Nanobody substitutions against a cyclophilin from Oceanospirillum sediminis

The target is a protein annotated as a cyclophilin, from the bacterium Oceanospirillum sediminis, and the sequence used may represent one domain of it. Its site consists of several strands and adjoining loops rich in aromatic side chains. The binder is a nanobody of 125 residues, numbered sequentially rather than by an antibody scheme. All structures and binding effects described here are computed, and none is measured.

Target sequence: MYHIQIALGDQIILAQLENNATSRDFIALLPLDIELSDYALTEKVTDLPVKLSTAGAPNGFDPGPGDITYYAPWGNLAIFYRDFSYSRGLINLGKITQGAEHLSFSGNKHARIEQIK

Starting nanobody sequence: QVQLVESGGGVVQTGDSLMLSCTVSGHTFFSHRLGWFRQTPRKQREFVAAINGNGAIAIYGNSVKGRFTVSRDNAKNMVYLRMNSLKPEDTAVYFCAVGRLPLSLGEEPSDYDYWGQGTQVTVSS

In silico complex, binder last:
Amino acid sequence: MYHIQIALGDQIILAQLENNATSRDFIALLPLDIELSDYALTEKVTDLPVKLSTAGAPNGFDPGPGDITYYAPWGNLAIFYRDFSYSRGLINLGKITQGAEHLSFSGNKHARIEQIK
Amino acid sequence: QVQLVESGGGVVQTGDSLMLSCTVSGHTFFSHRLGWFRQTPRKQREFVAAINGNGAIAIYGNSVKGRFTVSRDNAKNMVYLRMNSLKPEDTAVYFCAVGRLPLSLGEEPSDYDYWGQGTQVTVSS
């Protein structure tokens, strides 16, 4: 398991990521400064600067609140705060453990993502 | 309110190159995928190309792959479609579109929320 922090100014989100090829590539990009924007009132999204490995990934994933995912066809991070339908090409990276309520903002917000111990 | 304006269409000869532009205004352009579609009378809109918000990934329809290139300049809120080796079959109204569906392939018109009015490209024999 990897541990990360997502900082939205003074609001902190903590998460655990799975040890898979996609998650390892994501961790290797950290730290990241990104802009989170909302999609469909279900998830926050941002484009990553490079494609991540999809080695060993299932064909799709059925995401729910707190899931941290990667959409392989377009190379974006998607962090869910509500249920969404099964999506082909969606890869589970892990799950929020604390602070998911901080994702209920409107508009865009700057976030800093870092690996932590 | 998001507005899209295409420009750069015109009449050209077979084998020519042409560059279309799409100016996007009104919203946070940088985080949105932009797609190019084209349409002839009595046909459904055909997927041409799409590019993600930061420009790192582009995809192309089979009929244009290798001939067309999509790019974007987020500082100017513009997306470009460079069309090389044009054929009469490329004659169409070209539309740009912006979508908020990050979990879609972006190849269907229903994947896009906002559309421009289109620009005519005519390729003579």

In the starting model, binder residues Arg33 of CDR1 and Ala50, Asn52, Ile57 and Ile59 of CDR2 surround target Trp74, while binder Gly53 and Asn54 hydrogen-bond to target Asp47 and Leu48. CDR3, from Arg100 to Leu105, extends over target Tyr39, Val45, Tyr71, Pro73, Phe80 and Phe84. Substitutions always refer to the binder, and each design is built on and compared with the incumbent, the best design up to that point.

The first design combines Pro102Phe, Ser104Gly and Leu105Asp and is predicted to bind much more weakly. In the incumbent, Pro102 rests on target Tyr39 and Val45, the backbone of Ser104 bonds to target Tyr71 and Trp74, and Leu105 covers target Pro73. The variant has no reliable pose, so its contacts are unknown. Added bulk, a looser backbone and a charge against a nonpolar ring could each contribute.

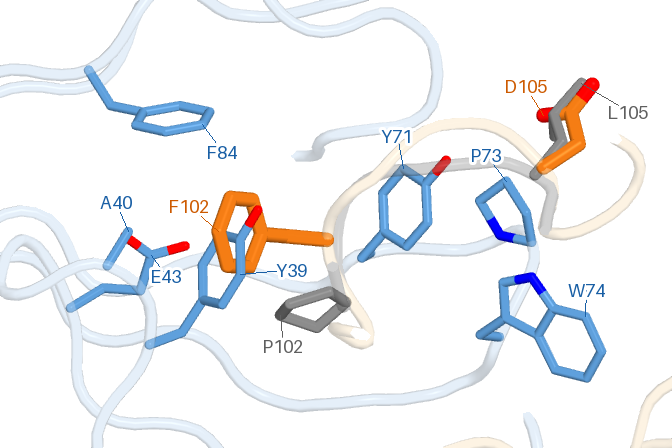
Pro102Phe and Leu105Asp laid onto the incumbent's pose near target Tyr39, Tyr71, Pro73 and Trp74, with old side chains gray, new ones orange and target residues blue. In every panel, a dashed line is a polar contact in that particular model; the text counts only contacts that most of the models share.

With Ala50Val and Asn52Lys, predicted affinity decreases. Both original CDR2 residues lie against target Trp74, and Asn52 also hydrogen-bonds to its backbone. The new arrangement is uncertain, but a branched valine may crowd the indole, and a long lysine is unlikely to reproduce the bond made by a short amide.

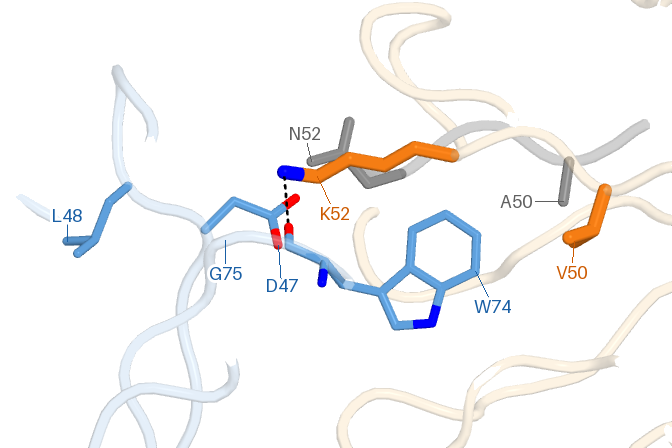
Asn52Lys and Ala50Val beside target Asp47, Leu48, Trp74 and Gly75.

Arg33Ser, Arg100Ile and Leu105Tyr together are predicted to be severely damaging. They replace the arginine lying on target Trp74, the arginine bonded to the backbone of target Asp38, and the leucine on target Pro73. No convincing complex emerges. Serine probably leaves part of the tryptophan uncovered, although the loss cannot be assigned to one position.

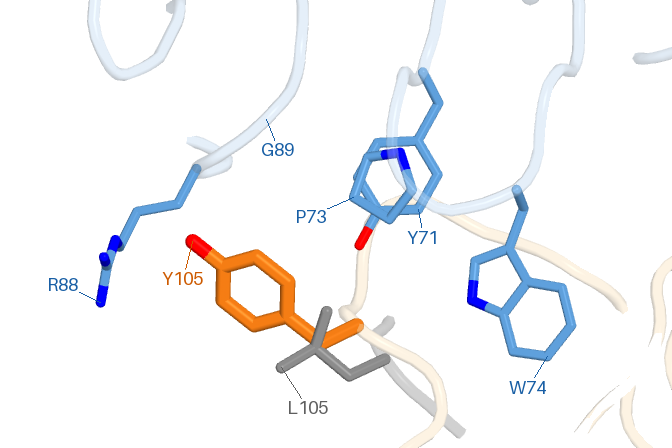
Leu105Tyr near target Tyr71, Pro73, Trp74 and Arg88.

The design carrying Leu101Gly and Pro102Val is predicted to bind far more weakly. Both original CDR3 residues touch target Tyr39, and the proline also reaches target Val45. Introducing glycine while removing proline frees the backbone at adjacent positions, which might explain why the model settles on no dependable pose.

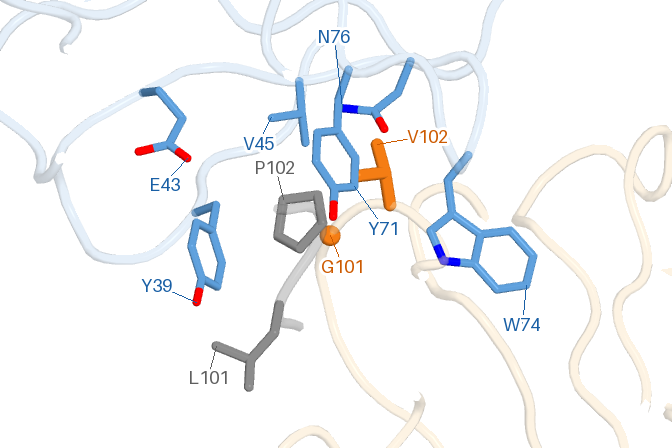
Pro102Val and Leu101Gly superimposed on the incumbent's pose, with target Tyr39, Glu43, Val45 and Tyr71.

Predicted affinity decreases sharply with Asn52Tyr, Leu103Thr and Leu105Gly. In the incumbent, Leu103 sits among target Tyr71, Phe80 and Phe84, with Asn52 and Leu105 bonded to target Trp74. Threonine and glycine offer much less nonpolar surface than the leucines, and tyrosine may be too large for the asparagine's place. These are inferences, since the variant cannot be placed with confidence.

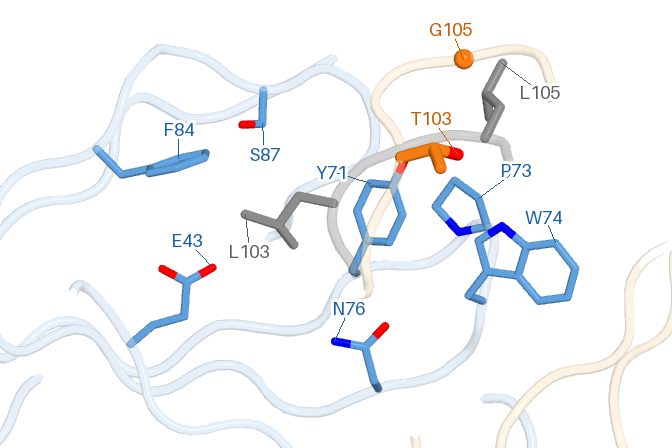
Leu103Thr and Leu105Gly laid onto the incumbent's pose near target Tyr71, Pro73, Trp74 and Phe84.

Ala50Tyr, Pro102Tyr and Gly106Phe are jointly predicted to be highly damaging. Each puts a large ring where a compact residue lay: Ala50 against target Trp74, Gly106 just grazing it, and Pro102 against target Tyr39 and Val45. The binding geometry is unresolved, and crowding is a plausible cause. An aromatic site does not necessarily have room for more rings.

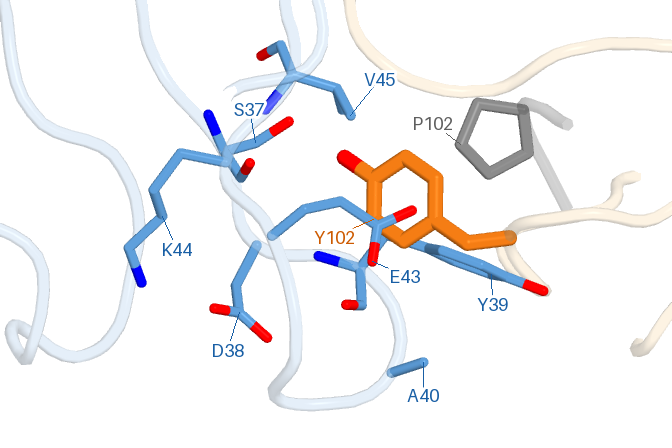
Pro102Tyr superimposed on the incumbent's pose beside target Asp38, Tyr39, Glu43 and Val45.

A design with Ala56Gly and Pro102Lys is predicted to bind more weakly. Ala56 in CDR2 only brushes target Pro49, whereas Pro102 lies directly on target Tyr39 and Val45. Lysine's charge may suit that nonpolar patch poorly, even with target Glu43 nearby, but the pose is doubtful and the glycine may also contribute.

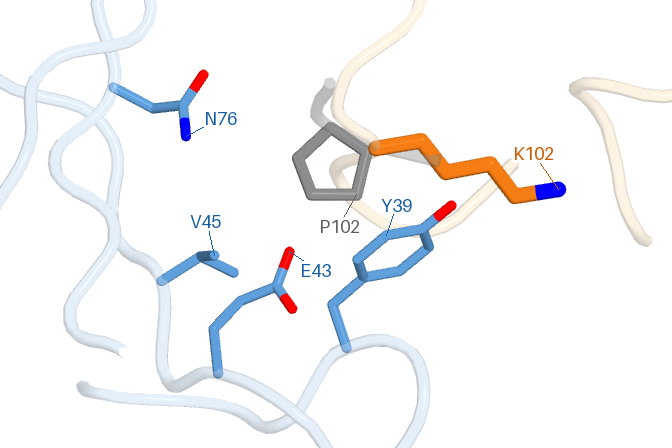
Pro102Lys near target Tyr39, Glu43, Val45 and Asn76.

When Asn54Asp accompanies Ser104Tyr, predicted affinity decreases greatly. Asn54 normally lies against target Asp47 and bonds to the backbone of target Leu48. Aspartate would bring like charges together and remove the amide's hydrogen-bond donor. Tyrosine, meanwhile, could displace the backbone through which Ser104 holds target Tyr71 and Trp74. No trustworthy model is available to check either explanation.

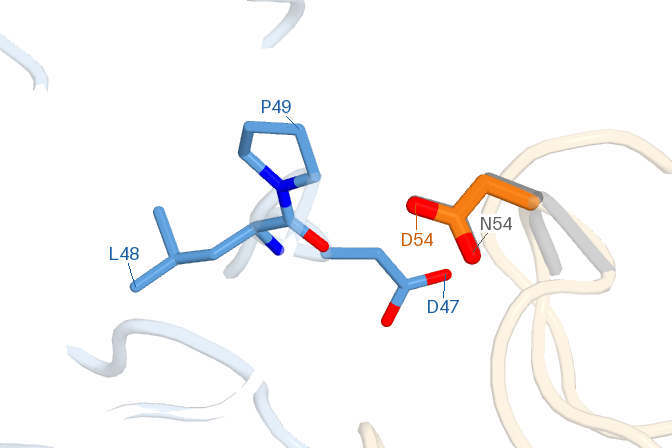
Asn54Asp laid onto the incumbent's pose beside target Asp47, Leu48 and Pro49.

The combination of Arg100Ile, Leu101Lys and Leu105Phe is predicted to bind more tightly and becomes the incumbent. Ile100 gives up the bond to target Asp38 and only skims target Tyr39, against which Lys101 now lies as the leucine did. Phe105 keeps the contact with target Pro73 and the backbone bond to target Trp74, and the unchanged Leu103 gains target Leu90. A flat ring may cover the proline better, although its contribution is not isolated. The bond to Asp38 appears dispensable, so Arg100Ile is an unlikely sole cause of the loss in the third design.

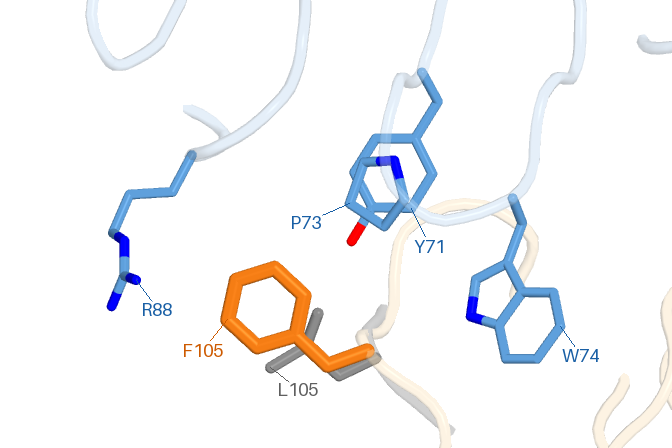
Leu105Phe with target Tyr71, Pro73, Trp74 and Arg88.

On this background, Leu103Asp and Phe105Thr are predicted to be very damaging. Leu103 contacts target Tyr71, Phe84 and Leu90, and burying a carboxylate among them would probably be costly. Threonine would also cover less of target Pro73 than phenylalanine does. The variant yields no credible docking arrangement.

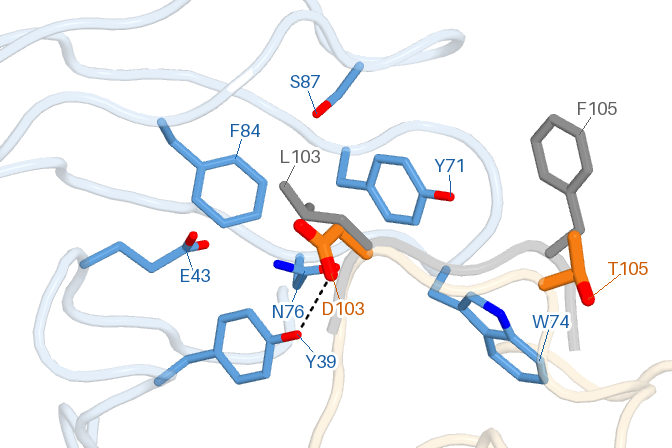
Leu103Asp and Phe105Thr near target Tyr39, Tyr71, Trp74 and Phe84.

Pro102Thr with Phe105Pro gives a design predicted to bind much more weakly, and its placement is unclear. Threonine brings a hydroxyl to the nonpolar contact with target Tyr39 and Val45. Proline at 105 removes the ring lying on target Pro73 and, having no amide hydrogen, may disturb the backbone bonding to target Trp74.

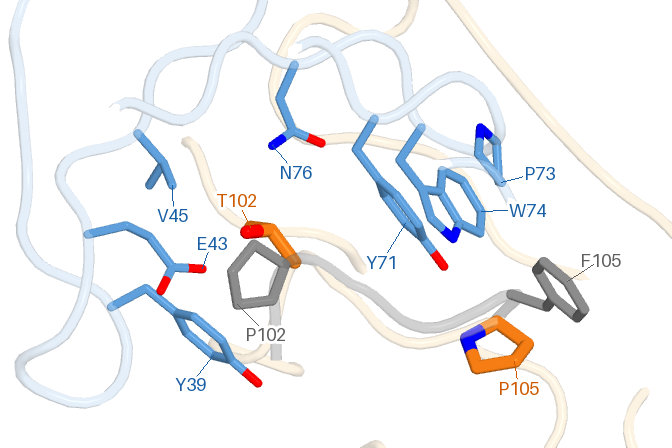
Pro102Thr and Phe105Pro near target Tyr39, Val45, Pro73 and Trp74.

With Pro102Val and Leu103Phe, predicted affinity increases, and both substitutions are carried forward. Val102 keeps the proline's contacts with target Tyr39 and Val45. Phe103 retains target Tyr71, Phe84 and Leu90 and extends to target Tyr39, Glu43, Ala78 and Phe80, while Lys101 largely withdraws from Tyr39. The ring seems to fill an aromatic pocket that leucine only partly occupied. Because valine is accepted here, its earlier pairing with Leu101Gly may have suffered from the glycine or from the different background.

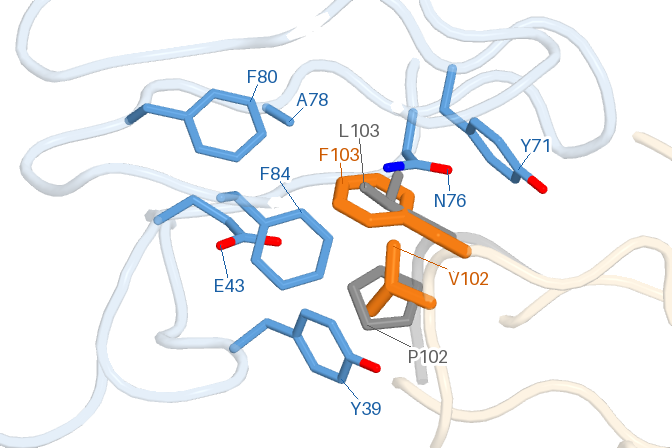
Leu103Phe and Pro102Val among target Tyr39, Glu43, Tyr71, Ala78, Phe80 and Phe84.

Arg33Phe, Asn54Ser and Lys101Glu together are predicted to be strongly damaging. Arg33 lies on target Trp74, Asn54 bonds to target Asp47 and Leu48, and Lys101 is only marginally in contact with target Tyr39. The model offers no firm replacement for these contacts. Serine may be too short to match the asparagine, phenylalanine may fit the tryptophan poorly, and glutamate adds negative charge near an acidic part of the target.

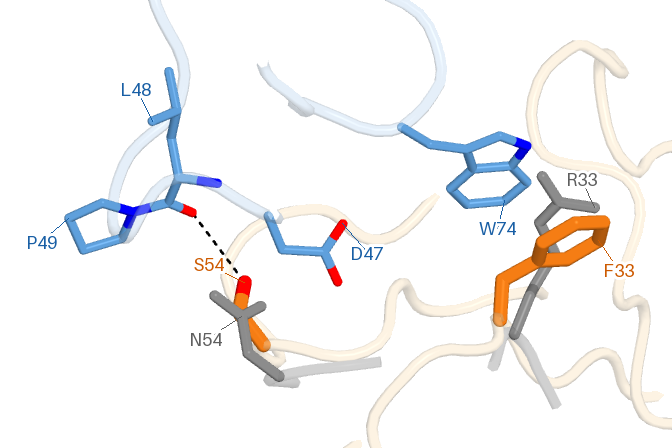
Asn54Ser and Arg33Phe beside target Asp47, Leu48, Pro49 and Trp74.

The design with Arg33Met and Ile100Tyr is predicted to bind far more weakly. Met33 still lies against target Trp74, and Tyr100 remains at the fringe of target Tyr39. The losses appear elsewhere: Val102 leaves target Val45, Phe103 leaves target Tyr39, and Phe105 loses its backbone bond to Trp74. This suggests a shift in CDR3, although the contacts at the substituted positions do not explain it.

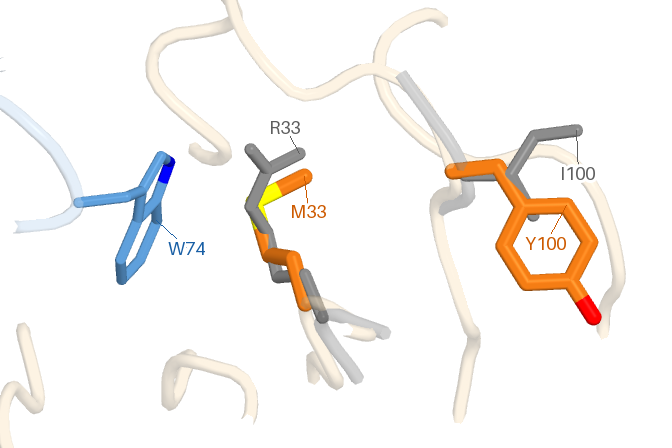
Arg33Met and Ile100Tyr with target Trp74.

Predicted affinity decreases steeply with Phe103Gly and Phe105Tyr, and no reliable complex is obtained. Glycine would empty the pocket lined by target Tyr71, Phe80 and Phe84, which is the likelier explanation. Tyrosine adds only a hydroxyl to the ring that now contacts target Pro73 and Arg88, but its own effect cannot be separated.

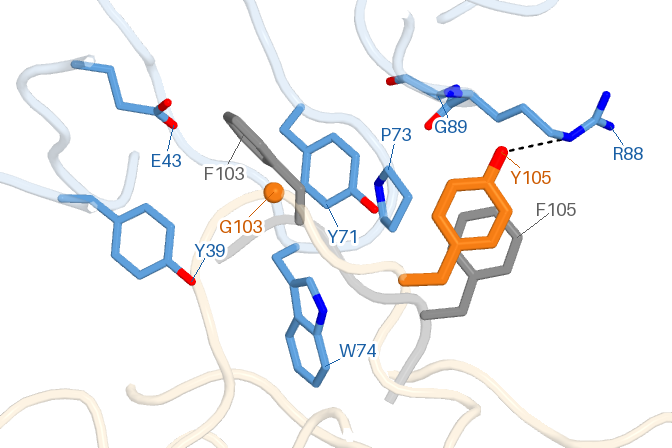
Phe103Gly and Phe105Tyr near target Tyr39, Tyr71, Pro73, Trp74 and Arg88.

Gly53Pro and Phe105Ala are predicted to be markedly damaging as a pair. The backbone of Gly53 bonds to target Asp47, an arrangement that proline could prevent by constraining the CDR2 turn and removing its amide hydrogen. Alanine would leave target Pro73 and Arg88 largely uncovered. The resulting pose is too uncertain to distinguish these effects.

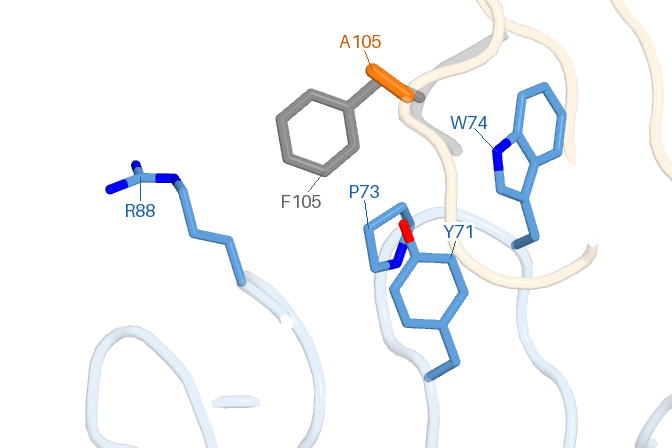
Phe105Ala beside target Tyr71, Pro73, Trp74 and Arg88.

Gly99Leu and Val102Leu are predicted to be advantageous, and this design replaces the incumbent. Leu99 lightly touches target Trp74, where glycine made no steady contact. Leu102 keeps target Tyr39 and Val45, reaches target Glu43 and adds a backbone hydrogen bond to Tyr39. Binder Arg33 also gains a bond to target Asn76, while Phe103 loses target Ala78 and Phe105 loses its backbone bond to Trp74. The longer side chain at 102 may fit the strand surface better, and Leu99 may help to position the loop.

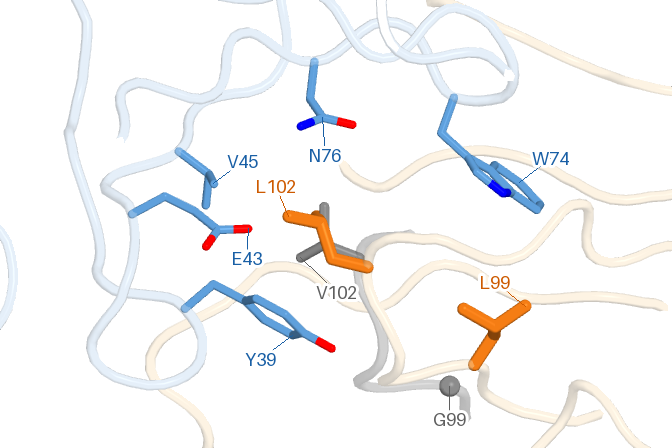
Val102Leu and Gly99Leu with target Tyr39, Glu43, Val45, Trp74 and Asn76.

With Ile51Pro and Ile57Leu, the nanobody is predicted to bind much more weakly. Ile51 makes only a glancing contact with target Trp74, whereas Ile57 lies against both Trp74 and target Lys51. The variant has no well-defined pose. Proline may distort the strand leading into CDR2, though a cost from leucine's different branching cannot be excluded.

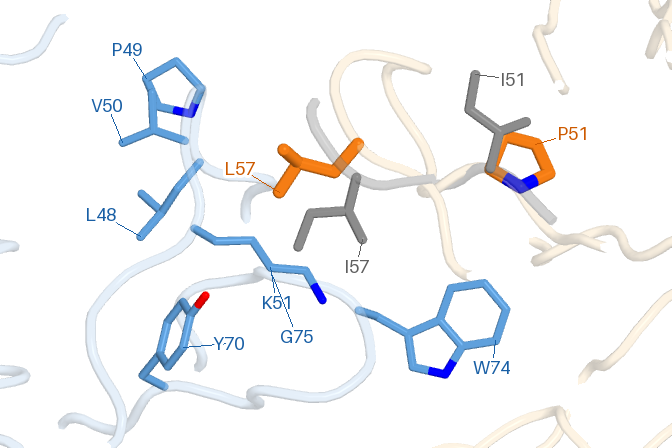
Ile57Leu and Ile51Pro near target Pro49, Lys51, Tyr70 and Trp74.

The best design overall therefore differs from the start by Gly99Leu, Arg100Ile, Leu101Lys, Pro102Leu, Leu103Phe and Leu105Phe, all in CDR3. It is predicted to bind far more tightly than the starting nanobody, and its interface is modelled with confidence.

Final nanobody sequence: QVQLVESGGGVVQTGDSLMLSCTVSGHTFFSHRLGWFRQTPRKQREFVAAINGNGAIAIYGNSVKGRFTVSRDNAKNMVYLRMNSLKPEDTAVYFCAVLIKLFSFGEEPSDYDYWGQGTQVTVSS

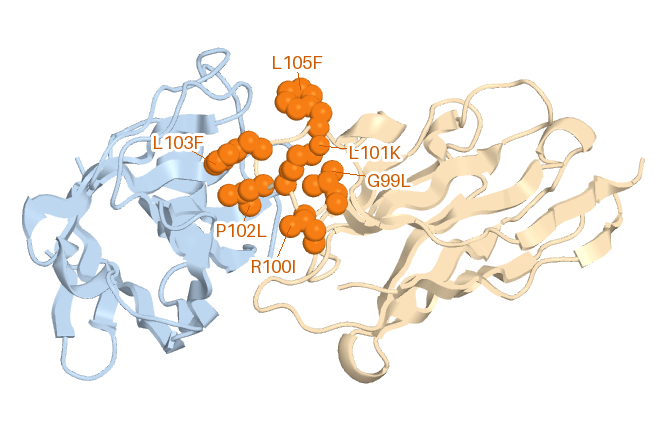
The whole final complex, with the target pale blue, the binder pale orange and side chains that differ from the start shown as orange spheres.

The predictions favor a binder that encloses target Trp74 and lays a hydrophobic CDR3 across the neighboring surface. Around the tryptophan, they favor keeping Arg33, a small Ala50, Asn52 and the aliphatic Ile57 and Ile59, with Gly53 and Asn54 bonding to target Asp47 and Leu48. In CDR3, they favor a medium aliphatic residue such as leucine at 102 against target Tyr39 and Val45, and phenylalanine at 103 among target Tyr71, Phe80, Phe84 and Leu90. A small serine at 104 supplies backbone bonds to target Tyr71 and Trp74, and phenylalanine at 105 covers target Pro73 and Arg88. Positions 99 to 101 make little direct contact but may influence how the loop sits.

The predictions disfavor small or polar residues at 103 and 105, aromatic or polar residues at 102, added bulk at 50, 52 and 104, negative charge beside target Asp47, and new prolines in CDR2. Since every design changes several residues at once, these preferences are inferred from combinations, and none is established for a single substitution.